User: A proline tucked among histidines marks this site on the probable polyketide biosynthesis zinc-dependent hydrolase BaeB, from Actinomycetota.

Target sequence: MVTIDSTYTGHVSADSAAQQREVPGARIIKMSVGPMDNNSYLVQCTATGAAVLIDAANDADRLIALIDQETPGMVRYIVTTHRHPDHWQALAQVAAATTAATTAHALDAADLPITPTETLADGDTLTIGKLNFEIIHLTGHTPGSIALALTDGSGRTHLFTGDSLFPGGLGKTRSPQDFATLYADVTTKLFDRYPDDTVVYPGHGDDTTLGTERPQLGEWKERGW

Starting minibinder, 63 residues: MTYEERIEHLAKIYGNEEDAKEWWKMYQEASELLKEYKETGDKEVKKKKKEKEKEILVKLYRQ

How does the binder sit?

Model: Its first helix meets that proline, the target's P85, its second crosses the target's P35, and its third reaches the target's F166. All structures and outcomes here are predicted, not measured. Each candidate carries swaps in the binder and is compared with the parent, the best design so far.

User: What's the likely effect of D19A/Y27I/L34K?

Model: Likely a large loss in binding, with no reliable placement on the target. In the parent, D19 has no steady contact, Y27 lies against the target's P35 and M36, and L34 covers its G34 and P35. Shrinking the ring or adding charge may spoil that nonpolar patch, but no swap is isolated.

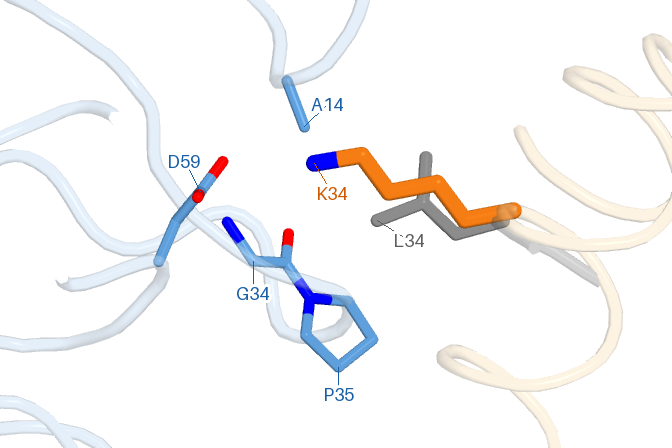
L34K laid onto the parent's pose near target G34, P35 and D59, with the old side chain gray, the new one orange and target residues blue. These views use one predicted model apiece and draw its polar contacts as dashes; only those that persist from model to model count as bonds in the text.

User: Explain how L60P changes binding.

Model: It erodes predicted binding. L60 touches the target's F166 and H204 and makes a backbone hydrogen bond with its K172. Proline meets target W225 instead, and the binder shifts, perhaps because proline distorts the end of the third helix.

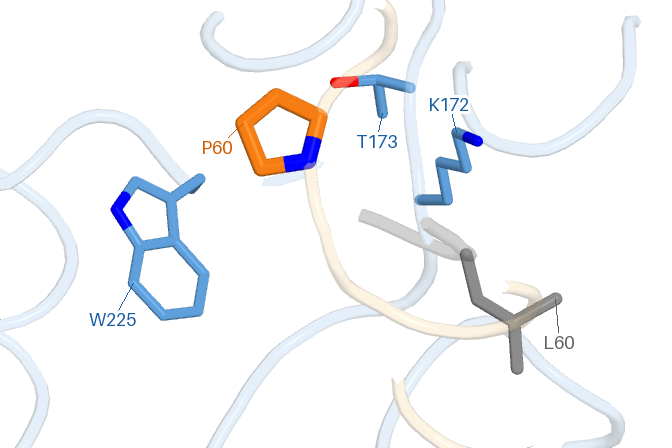
L60P near target K172, T173 and W225, with the old binder laid onto the new pose.

User: Before I put I13T on the order sheet, does it hurt binding?

Model: No, it's predicted to be essentially neutral, so the parent stays. Threonine gives up isoleucine's contacts with the target's R83 and D111 but keeps H84 and P85. A new hydrogen bond from binder Y14 to target D86 may compensate.

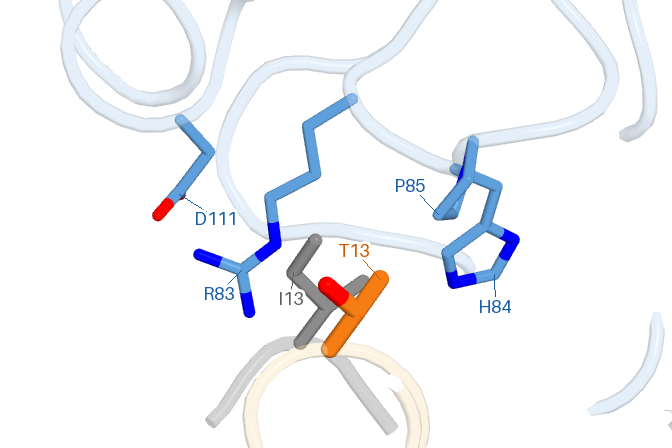
I13T beside target R83, H84, P85 and D111.

User: Tighter or looser after Y61W?

Model: Neither, really, as modelled. Tyrosine contacts the target's F166, G169 and W225 and hydrogen-bonds to its P167 backbone. Tryptophan keeps only F166, so those other contacts seem dispensable here.

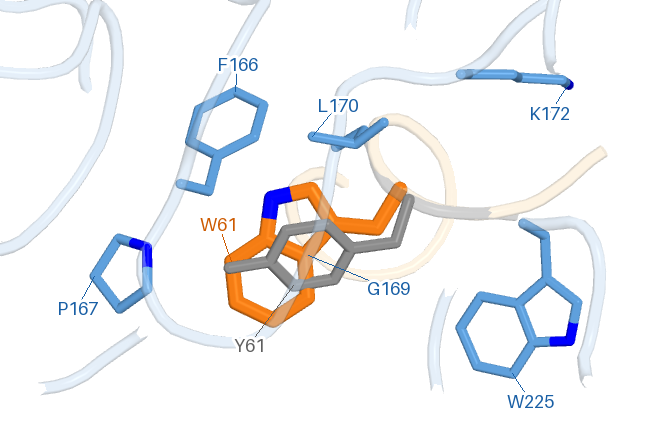
Y61W near target F166, P167, G169 and W225.

User: What's the likely effect of Y14L/A30I/S31F?

Model: Likely a steep loss, with no trustworthy pose. The parent's Y14 rests on the target's H84 and P85, while little A30 and S31 fit against its P35. Losing the ring or crowding P35 could each be responsible.

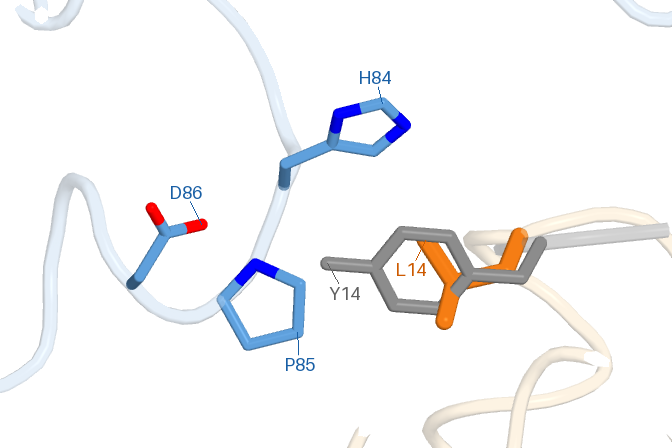
Y14L near target H84, P85 and D86.

User: Briefly, how does I13N change binding?

Model: It erodes binding in the prediction. Of isoleucine's partners on the target, asparagine retains only P85. Threonine also holds H84, so a branched, partly nonpolar side chain may fit better than an amide.

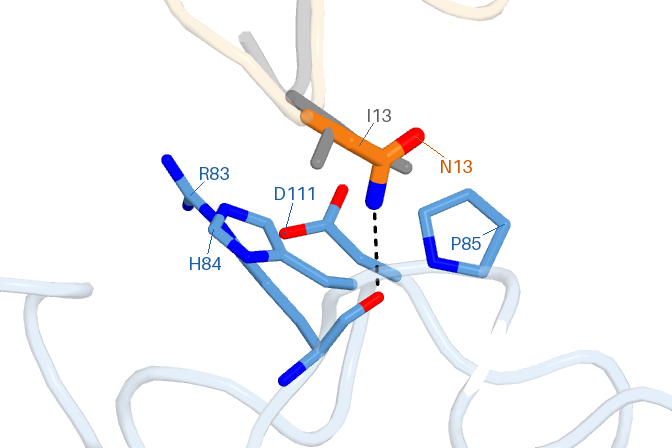
I13N beside target R83, H84, P85 and D111.

User: Before I order K49W, does it hurt binding?

Model: No, it's predicted to help, and it becomes the parent. Lysine's salt bridge to the target's D15 gives way to a ring that lies on A14 and D15 and hydrogen-bonds to the P35 backbone. That broad surface probably suits the loops better than a flexible charge. Binder H9 also gains target W88 and D111, while L60 loses its hold on F166 and its backbone bond to K172.

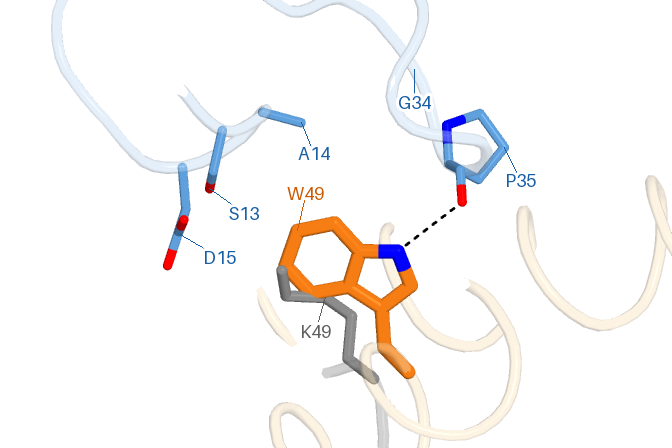
K49W near target A14, D15 and P35.

User: Tighter or looser after Y14N/Y27R/R62I?

Model: Much looser, by prediction, and in a different pose. N14 loses the target's H84 and P85, and R27 leaves its P35, M36, N58 and Q89. I62 settles against the target's F166 and W225, where arginine only grazes K172. Removing both tyrosines plausibly outweighs that, though the effects can't be separated.

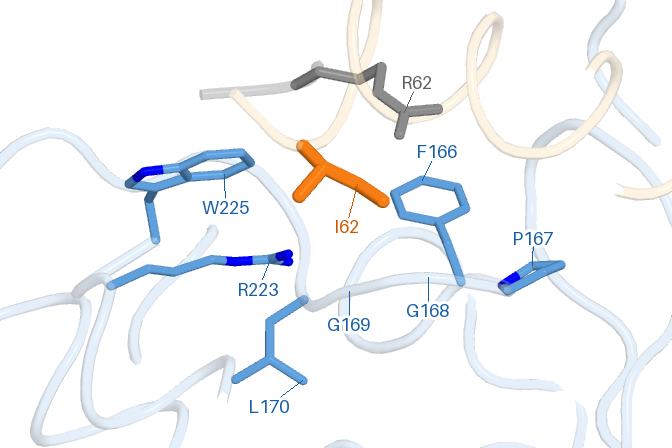
R62I near target F166, G168, G169, L170 and W225.

User: What's the likely effect of Y14E/L60Y/Y61F?

Model: Likely a loss. E14 forms a salt bridge with the target's R83 but leaves P85. Y60, like leucine, only brushes the target. In this parent Y61 hydrogen-bonds to target D86, which phenylalanine cannot do, though it touches M36 and H204. Either loss might matter.

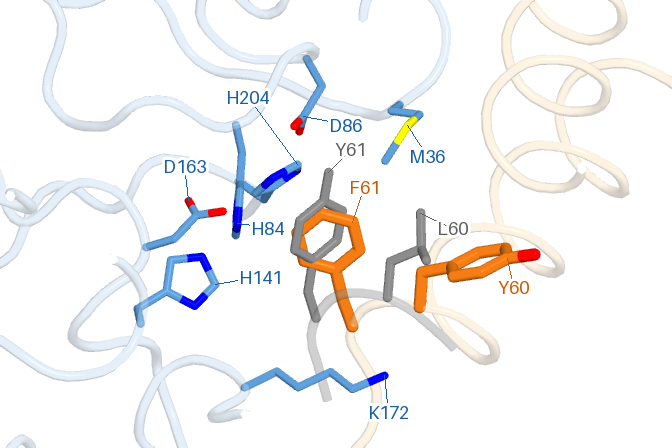
Y61F and L60Y near target M36, D86, K172 and H204.

User: How does E53S/L60F/R62F change binding?

Model: It boosts predicted binding, and all three swaps carry forward. E53 sits close to the target's D37, acid against acid. Serine removes that pairing and hydrogen-bonds to the target's P35 backbone, while binder K50 gains a salt bridge with D37. F62 finds the target's F166, and F60 only skims its H141 and K172. Charge relief and aromatic packing are both plausible causes, but neither is tested alone.

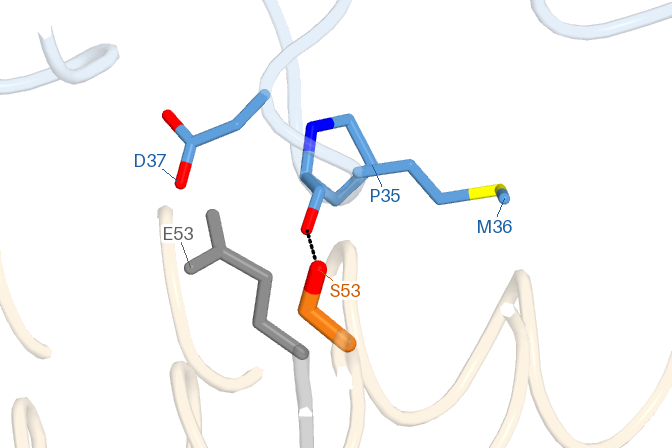
E53S beside target P35, M36 and D37.

User: Before I order I13Q/Y14F/F60R, does it hurt binding?

Model: Yes, modelled binding suffers. Q13 hydrogen-bonds to the target's R83 backbone but leaves P85, and F14 keeps P85 but loses H84. R60 gains a salt bridge to target D86, while binder K12 loses its bridge to D111. The new polar contacts may not repay the lost packing, but the blame can't be assigned.

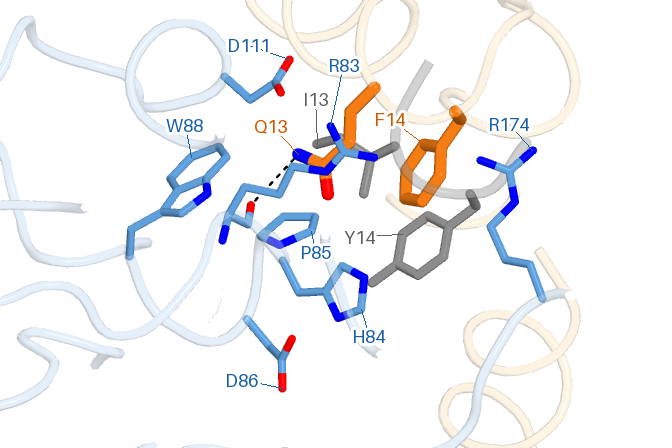
I13Q and Y14F near target R83, H84, P85 and D111.

User: Tighter or looser after Y27F?

Model: Neither, the prediction says. The hydrogen bond to the target's N58 goes, but the ring stays on P35 and M36 and adds Q89. The ring seems to matter more than its hydroxyl.

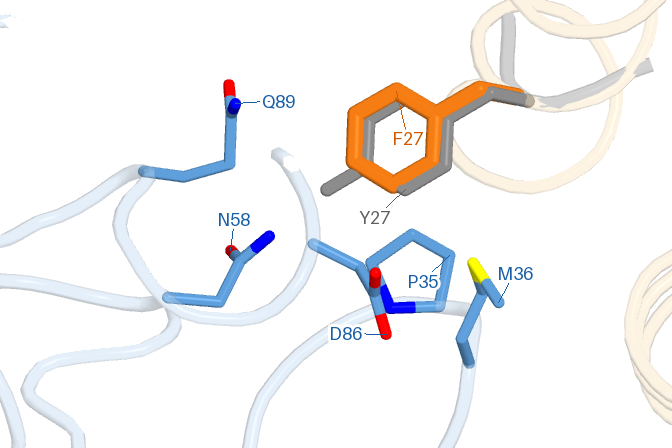
Y27F near target P35, M36, N58 and Q89.

User: What's the likely effect of K12R/E51K/I56L?

Model: Likely no real change. Arginine preserves the salt bridge to the target's D111, leucine preserves the contact with its M36, and position 51 has no steady partner either way.

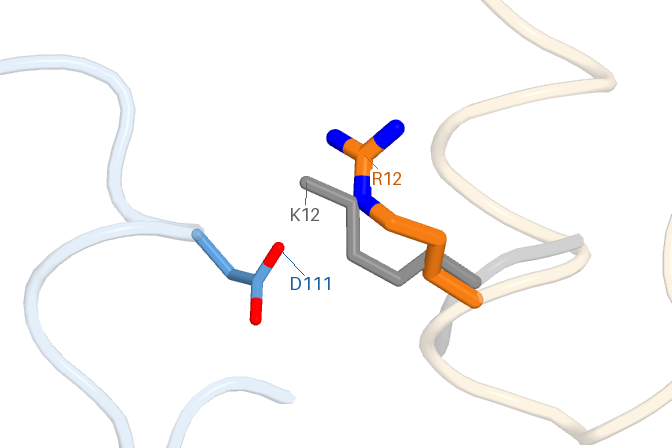
K12R beside target D111.

User: Briefly, how does Y14H change binding?

Model: It sharply erodes predicted binding. Tyrosine lies against the target's H84 and P85, whereas histidine only grazes P85 and R174. Binder K12's salt bridge to target D111 also disappears. The smaller, more polar ring probably can't fill the space.

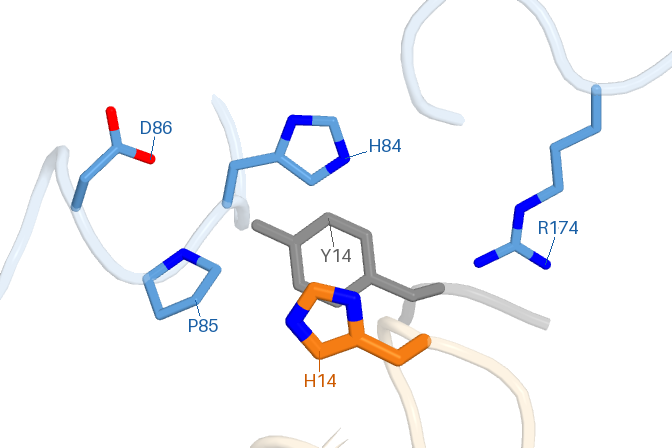
Y14H near target H84, P85 and R174.

User: Before I order S31T, does it hurt binding?

Model: No, it's computed to be essentially neutral, and the parent stays. Serine sits against the target's P35 and threonine touches it only lightly, so the extra methyl appears to add nothing.

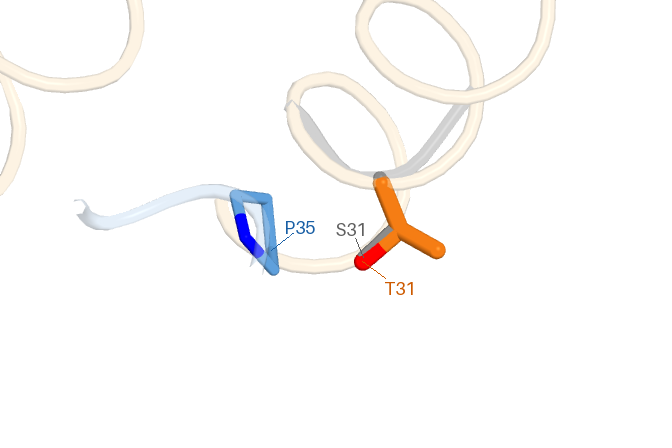
S31T beside target P35.

User: Which design comes out best?

Model: The one carrying K49W/E53S/L60F/R62F. It is predicted to bind far better than the start, with a confidently modelled interface.

Final sequence: MTYEERIEHLAKIYGNEEDAKEWWKMYQEASELLKEYKETGDKEVKKKWKEKSKEILVKFYFQ

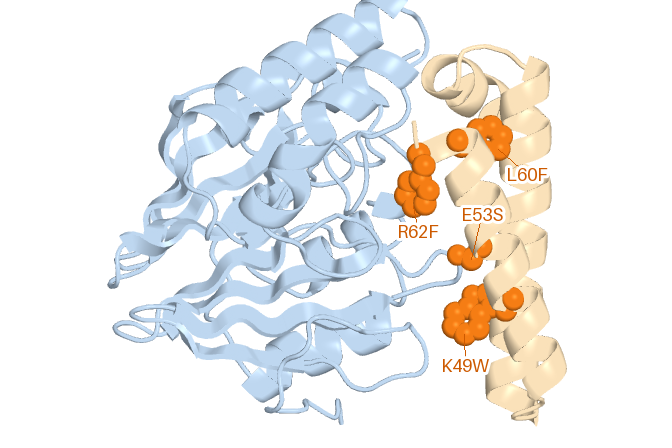
The final complex, with the target pale blue, the binder pale orange and side chains that differ from the start as orange spheres.

User: So what does this target want from a binder?

Model: The predictions favor covering its two prolines. At the target's H84 and P85, keep binder Y14: every candidate replacing it fares worse, though only histidine is tested alone. Beside it, position 13 takes isoleucine or threonine. Around the target's P35 and M36, they favor tyrosine or phenylalanine at 27, tryptophan at 49 and an aliphatic residue at 56. Small residues at 30 and 31 and leucine at 34 look prudent, on evidence from combined swaps.

They also favor S53, F60 and F62 as a set, removing an acid near the target's D37 and placing a ring on its F166. Either lysine or arginine at 12 pairs with target D111.

Avoid histidine at 14, asparagine at 13 and proline at 60, and be wary of trading nonpolar contact with either proline for a charge.